# Editing a nanobody against an Enterococcus PTS subunit

The target, PTS lactose/cellobiose transporter subunit IIA from Enterococcus: MNQEQLEAVMGLIIHSGNAKSDAMEAISAAKNSDFKQAKERMKSAEAAIVEAHHAQTTMLTNEAQGIAAEITLLTIHSQDHLMTAIAFCDLAKEIIAIHQRIE

The starting binder, a nanobody: QVKLQQSGGGLVQPGGSLRLSCAASESISSFDLMGWYRQAPGNQRELVATILRAGLTGYADSVKGRFTISRDNAKNTVYLQMNNLEPGDTAVYYCNLVKNPYGGRAKYYWGQGTQVTVSS

Predicted structure:
């Protein structure tokens, strides 16, 4: 991979991991009835998803321009991180809402 | 605190080989990403090779086929085998380990750096 492609793959994995971690902190805060902190952590999780999307958009733009990225298990794995992070964040919002309701 | 201790650099002739080691003070199986960066004078630090927790690897085009990243979970050590070295490989090499702890942002841990010099 060239440097831009390799860094995009790393960014997908790292930023997706940050989103999951922030969402877990939001759930933990909600379990302790700290819904202000839960909201702030979800904001951070969403910002991390935006950063991961930037890396994906770069890869998509290059592909549309005919600059073929090597498709490997590594590149596929990076997409799995993003998709699971998005699903995790969506579910975390529902878990937080449940905790707010049962107070 | 995670500490990273690097070893294995030095002076080598073109076409030679070196093996870099990066020993961690805790289990490397807990890290999401492990990698090697290099920095030549006047240049930005560049990613050379990476290995993921799942064992998938990635290489910069400039080193692909010549360098191999590996790890030994039992020894908590990440390796970079560098073969067929060229003068353009002369740099300080840094190991980097990255993990996302539960409830936190990614933590980045850097080794102290190891000089590799390829010269006749």
């Amino acid at each position: 991979m060239n440097q831009e492609q390799l860094e995009a793959v790393m960014g997908l994995i790292i930023h997706s991991g940050n989103a999951k971690s922030d969402a877990m902190e939001a759930i933990s805060a909600a379990k302790n009835s700290d819904f202000k902190q839960a909201k702030e952590r979800m904001k951070s999780a969403e910002a991390a998803i935006v950063e991961a999307h930037h890396a994906q958009t770069t890869m998509l733009t290059n592909e549309a321009q005919g600059i073929a990225a090597e498709i490997t298990l590594l590149t596929i794995h990076s997409q799995d991180h993003l998709m699971t992070a998005i699903a995790f964040c969506d579910l975390a919002k529902e878990i937080i809402a449940i905790h707010q309701r049962i107070e | 605190q995670v500490k990273l201790q690097q070893s294995g650099g030095g002076l080598v002739q073109p076409g030679g080989s070196l093996r870099l080691s990066c020993a961690a003070s805790e289990s490397i199986s807990s890290f999401d990403l492990m990698g090697w960066y290099r920095q030549a004078p006047g240049n930005q630090r560049e990613l050379v090779a990476t290995i993921l927790r799942a064992g998938l690897t990635g290489y910069a085009d400039s080193v692909k086929g010549r360098f191999t990243i590996s790890r030994d979970n039992a020894k908590n050590t990440v390796y970079l085998q560098m073969n067929n070295l060229e003068p353009g490989d002369t740099a300080v090499y840094y190991c980097n380990l990255v993990k996302n702890p539960y409830g936190g942002r990614a933590k980045y841990y850097w080794g102290q750096g190891t000089q590799v010099t390829v010269s006749s």

The target's site is mostly helical. Leu6, Met10, Ile13, Ile14, Leu73, Leu74 and His77 form a largely hydrophobic surface, while Asn18, Ser21, Asp22 and Glu25 form a polar stretch. Numbering is sequential along each chain and follows no antibody scheme. All structures and changes in binding here come from computation, not measurement.

## 1. What does L56T do?

L56T is predicted to diminish binding. In the parent sequence, the best design so far, CDR2's Leu56 rests against target Leu73, Leu74 and His77. The candidate cannot be placed reliably, but a short, polar threonine probably covers this patch less well.

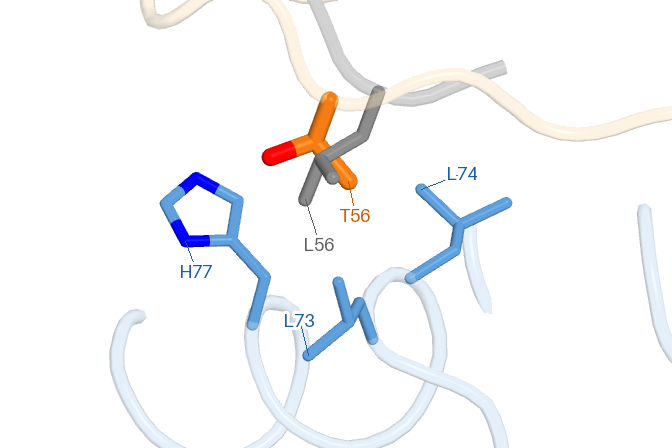
L56T, with the old side chain gray, the new one orange, and target Leu73, Leu74 and His77 blue. These views use one predicted model apiece and draw its polar contacts as dashes; the text goes by what most predictions agree on, which may be fewer bonds.

## 2. How does N100Y fare?

N100Y leaves predicted affinity about level and is not kept. In CDR3, tyrosine still meets target Gly17, trades asparagine's hydrogen bond to Asn18 for packing, and bonds to the Ile14 backbone. Binder Arg105 adds packing on target Asp22, while binder Pro101 loses its bond to target Ser21. These changes may cancel.

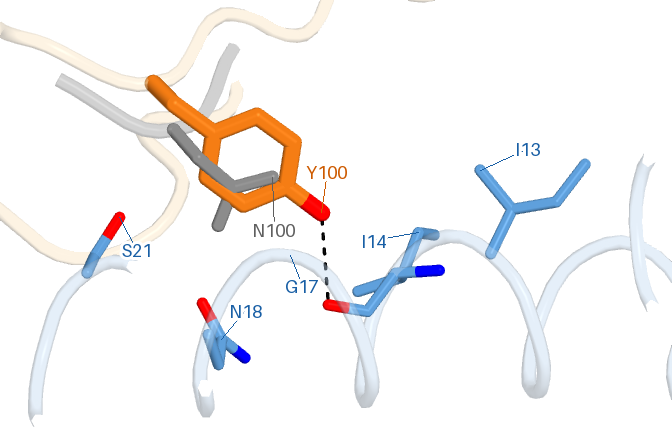
N100Y beside target Ile14, Gly17, Asn18 and Ser21.

## 3. What follows from P101R/Y108I?

P101R/Y108I ties with the parent sequence, which stays. Binder position 101 still bonds to target Ser21 through its backbone, which arginine supplies as proline does. The binder gives up Tyr108's contact with target Ile14 and Asn100's bond to target Asn18, perhaps offset by its Glu46 settling against target Gln3.

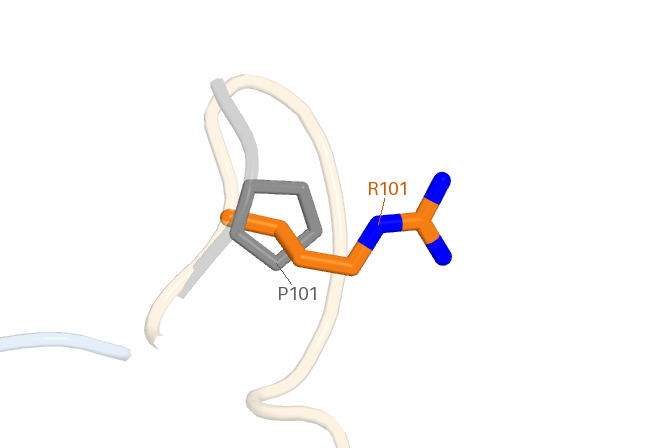
P101R, with no target residue near enough to draw.

## 4. Does T57A/P101V/Y102W change anything?

Predicted binding holds steady with T57A/P101V/Y102W, and the edits are dropped. Binder position 57 still grazes target Leu74, and Val101 keeps the backbone bond to target Ser21. The larger Trp102 reaches target Ser21 as well as Met24. Binder Glu46 meets target Gln3, but binder Asp61 nears the similarly charged target Glu70.

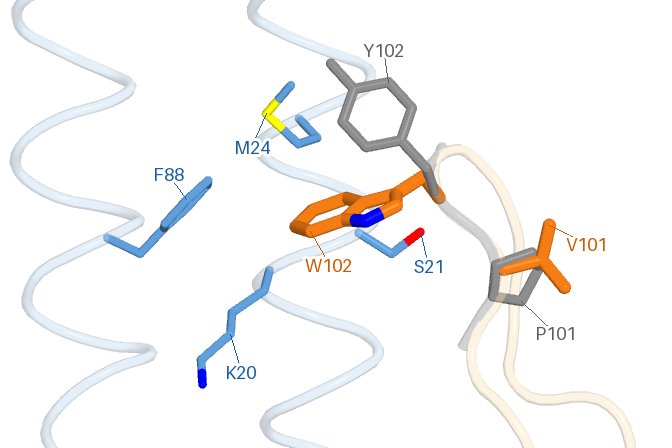
Y102W and P101V near target Lys20, Ser21, Met24 and Phe88.

## 5. What happens with T57V/G104I/R105Q?

T57V/G104I/R105Q is predicted to destabilize the complex greatly, and yields no dependable structure. In the parent sequence, Gly104's backbone bonds to target Ser21, while Arg105 lies against target Asn18 and forms a salt bridge with Asp22. Losing glycine's flexibility or arginine's charge could matter, but neither edit is isolated.

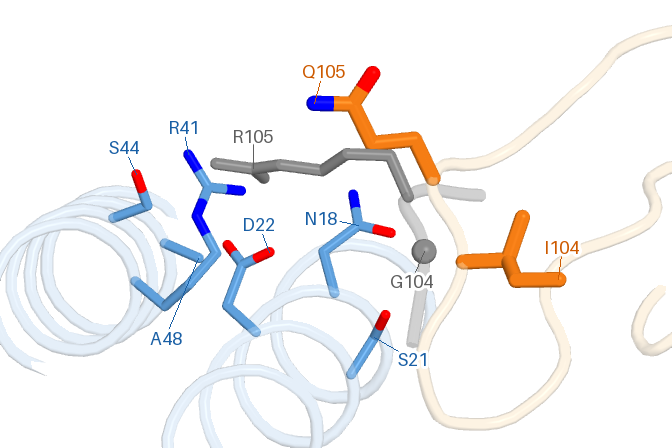
R105Q and G104I near target Asn18, Ser21, Asp22 and Ser44.

## 6. How does L52R/Y59A/Y108F compare?

L52R/Y59A/Y108F is a far poorer predicted binder, and its placement is uncertain. Beforehand, binder Leu52 contacts target Ile13, Leu74 and His77, binder Tyr59 pairs backbones with target Met1, and binder Tyr108 touches target Ile14. A charged arginine on the hydrophobic patch is one plausible cause, though the other edits may contribute.

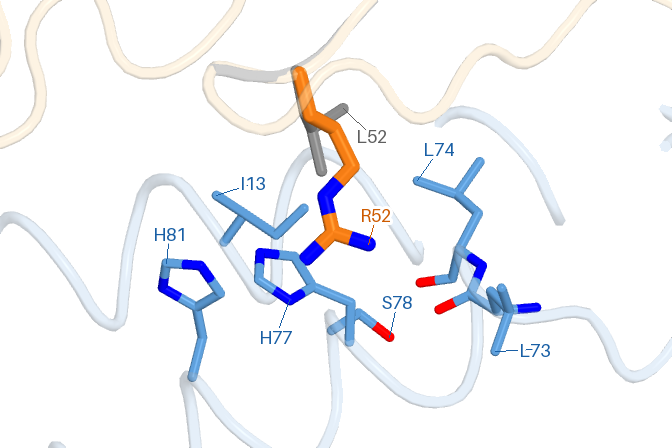
L52R laid onto the earlier design's pose, near target Ile13, Leu74 and His77.

## 7. What comes of L33R/G103K?

L33R/G103K makes little predicted difference and is set aside. CDR1's Leu33 spans target Met10, Ile13 and Ile14, whereas arginine keeps only Met10, and binder Leu52 also leaves Ile13. In exchange, binder Lys103 lies along target Met24 and Glu25 and bonds to Ser28, where glycine hardly made contact. Binder Gly104 adds a backbone bond to target Glu25. Gains in one loop may hide losses in another.

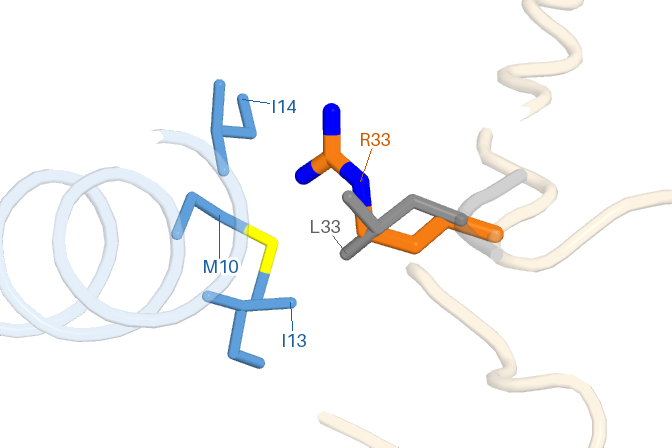
L33R facing target Met10, Ile13 and Ile14.

## 8. What is the effect of Y59V?

Y59V is comparable by the score, so the parent sequence stands. The bond to target Met1 joins backbone to backbone and survives, suggesting that the aromatic ring is dispensable. Binder Asp61 again approaches target Glu70.

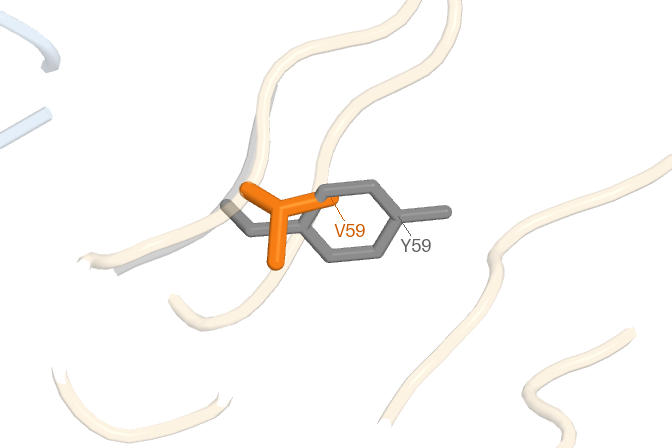
Y59V, with no target residue within drawing range.

## 9. How does L33I fare?

Predicted affinity increases with L33I, which enters the parent sequence. Isoleucine covers target Met10, Ile13 and Ile14 just as leucine does. Its branching nearer the backbone may fit this hydrophobic surface better, but the contacts do not explain the gain: the only addition brings binder Asp61 near the like charge of target Glu70.

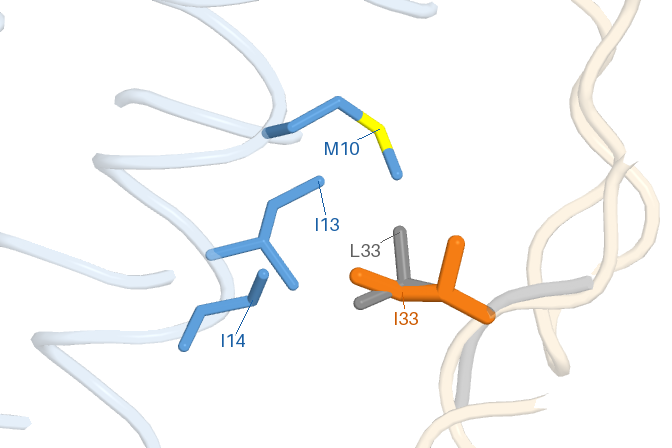
L33I facing target Met10, Ile13 and Ile14.

## 10. What does Y59G/R105I do?

Y59G/R105I is far inferior by the score. Binder Gly59 loses the backbone bond to target Met1, possibly because glycine loosens the strand. Binder Ile105 only brushes target Asn18 and cannot replace arginine's salt bridge to Asp22. Either loss could be responsible.

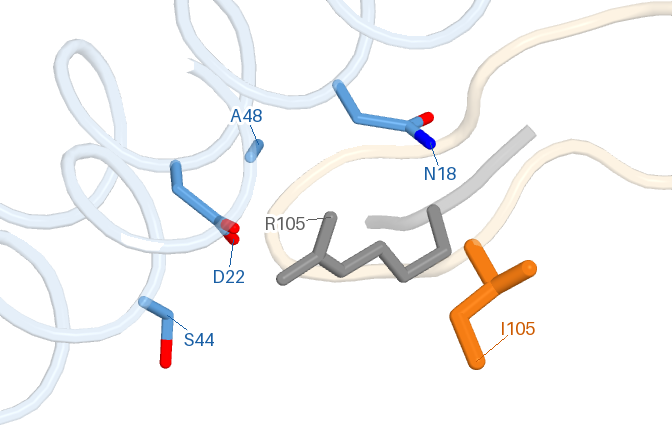
R105I near target Asn18, Asp22, Ser44 and Ala48.

## 11. What happens with A54V/K99L/Y102P?

A54V/K99L/Y102P is predicted to boost binding and becomes the parent sequence. Binder Val54 reaches target His77, where alanine has no stable contact. Position 99 remains without a partner, and Pro102 surrenders most of tyrosine's hold on target Met24. The binder also gains Leu47 packing on target Met10 and a Gly104 backbone bond to target Glu25. Added hydrophobic cover may help, but the credit cannot be divided.

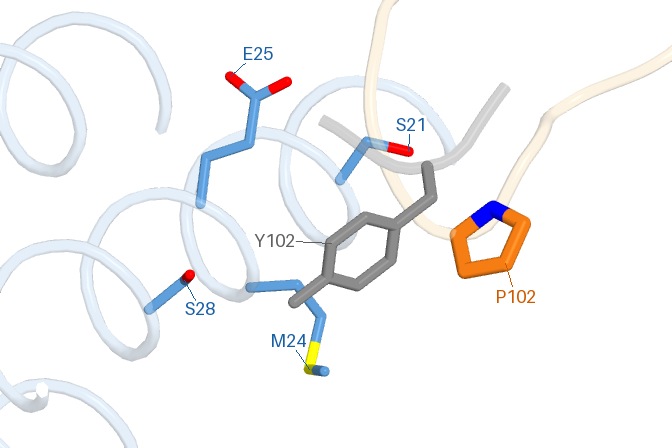
Y102P beside target Ser21, Met24, Glu25 and Ser28.

## 12. How does G58P compare?

With G58P, predicted affinity decreases sharply. The binder's glycine skims target Leu6 and Leu74, whereas proline presses on Leu74. Binder Leu52 then loses target Leu74 and His77, and binder Lys64 loses its salt bridge to target Glu70. The rigid ring probably crowds or reshapes CDR2.

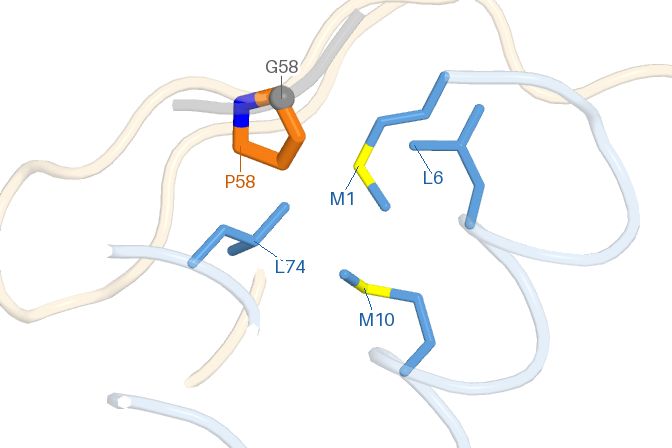
G58P among target Met1, Leu6, Met10 and Leu74.

## 13. What follows from T50A/Y108D?

T50A/Y108D is an equivalent predicted binder and is not adopted. Binder Ala50 touches target Met10 as threonine does, and binder Leu52 takes over from Leu47 against that methionine. Asp108 loses tyrosine's contact with target Ile14, again suggesting that this contact matters little.

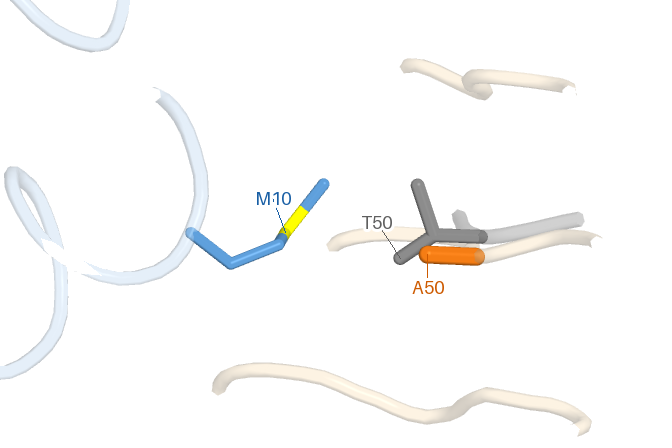
T50A next to target Met10.

## 14. What comes of L52V/P102S?

L52V/P102S is predicted to stabilize the complex, and both edits are carried forward. The smaller binder Val52 keeps target Leu74 but releases Ile13 and His77. Serine, like proline, only grazes target Ser21 and Met24. New hydrogen bonds link binder Asn100 to the target's Ile14 backbone, and the binder's Gly103 backbone to target Ser21. Removing proline may let CDR3 settle, though neither edit is tested alone.

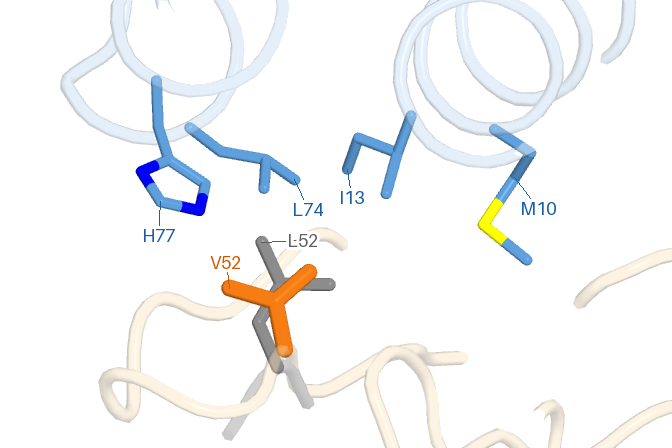
L52V near target Met10, Ile13, Leu74 and His77.

## 15. What is the effect of G58I/P101Y?

G58I/P101Y is predicted to diminish binding greatly. Binder Ile58 turns glycine's faint contacts with target Met1, Leu6 and Leu74 into packing. CDR3, however, loses position 101's backbone bond to target Ser21, Asn100's bond to target Asn18 and Val98's contact with target Ile14. Bulk at either edited position may shift the binder.

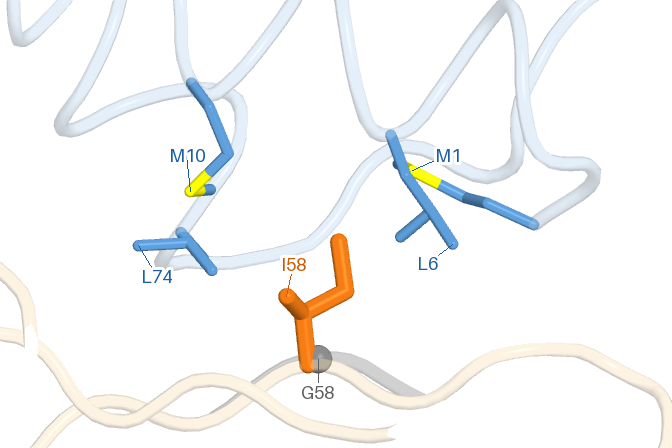
G58I among target Met1, Leu6, Met10 and Leu74.

## 16. How does V52Y/V54Y fare?

V52Y/V54Y is inferior by the score. Binder Tyr52 reaches target Ile13 as well as Leu74, and Tyr54 stays on target His77. Binder Ser102 gains a backbone bond to target Ser21, but binder Thr50 parts from target Met10. The rings may together be too bulky for a close fit.

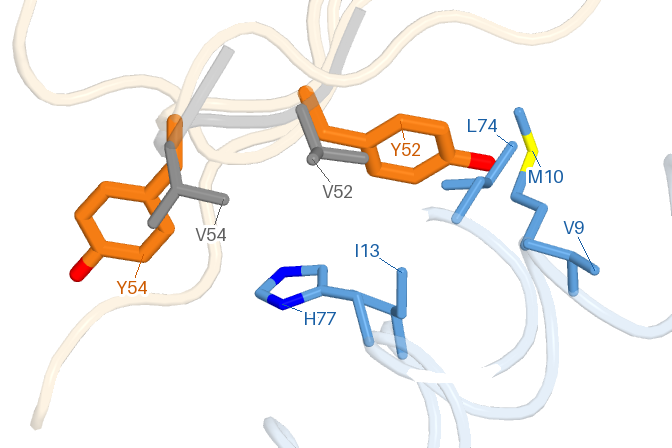
V52Y and V54Y near target Met10, Ile13, Leu74 and His77.

## The best design and what the target favors

Candidate 14 is the best overall, a far better predicted binder than the start, with a confidently modelled interface. It carries L33I/L52V/A54V/K99L/Y102S.

Its sequence: QVKLQQSGGGLVQPGGSLRLSCAASESISSFDIMGWYRQAPGNQRELVATIVRVGLTGYADSVKGRFTISRDNAKNTVYLQMNNLEPGDTAVYYCNLVLNPSGGRAKYYWGQGTQVTVSS

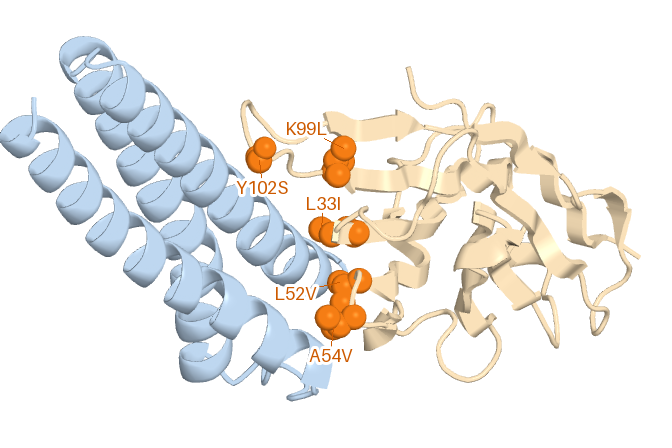
The whole final complex, with the target pale blue, the binder pale orange and side chains that differ from the start as orange spheres.

On the target's hydrophobic surface, the predictions favor modest aliphatic side chains: binder Ile33 over target Met10, Ile13 and Ile14, and binder Val52, Val54 and Leu56 around target Leu73, Leu74 and His77. Single edits support Ile33 and Leu56, while the valines rest on combined edits. In the framework, Leu47 covers target Leu6 and Met10, and Lys64 pairs with target Glu70.

Along the polar stretch, they favor a CDR3 whose backbone can bond to target Asn18, Ser21 and Glu25, with binder Gly104 retained and a positive Arg105 facing target Asp22. Binder positions 102 and 108 appear to accept varied side chains.

They disfavor threonine at binder position 56 and proline at 58. With less certainty, because the edits come in groups, they also argue against bulk at 58, arginine at 52, paired tyrosines at 52 and 54, glycine or alanine at 59, and an uncharged residue at 105.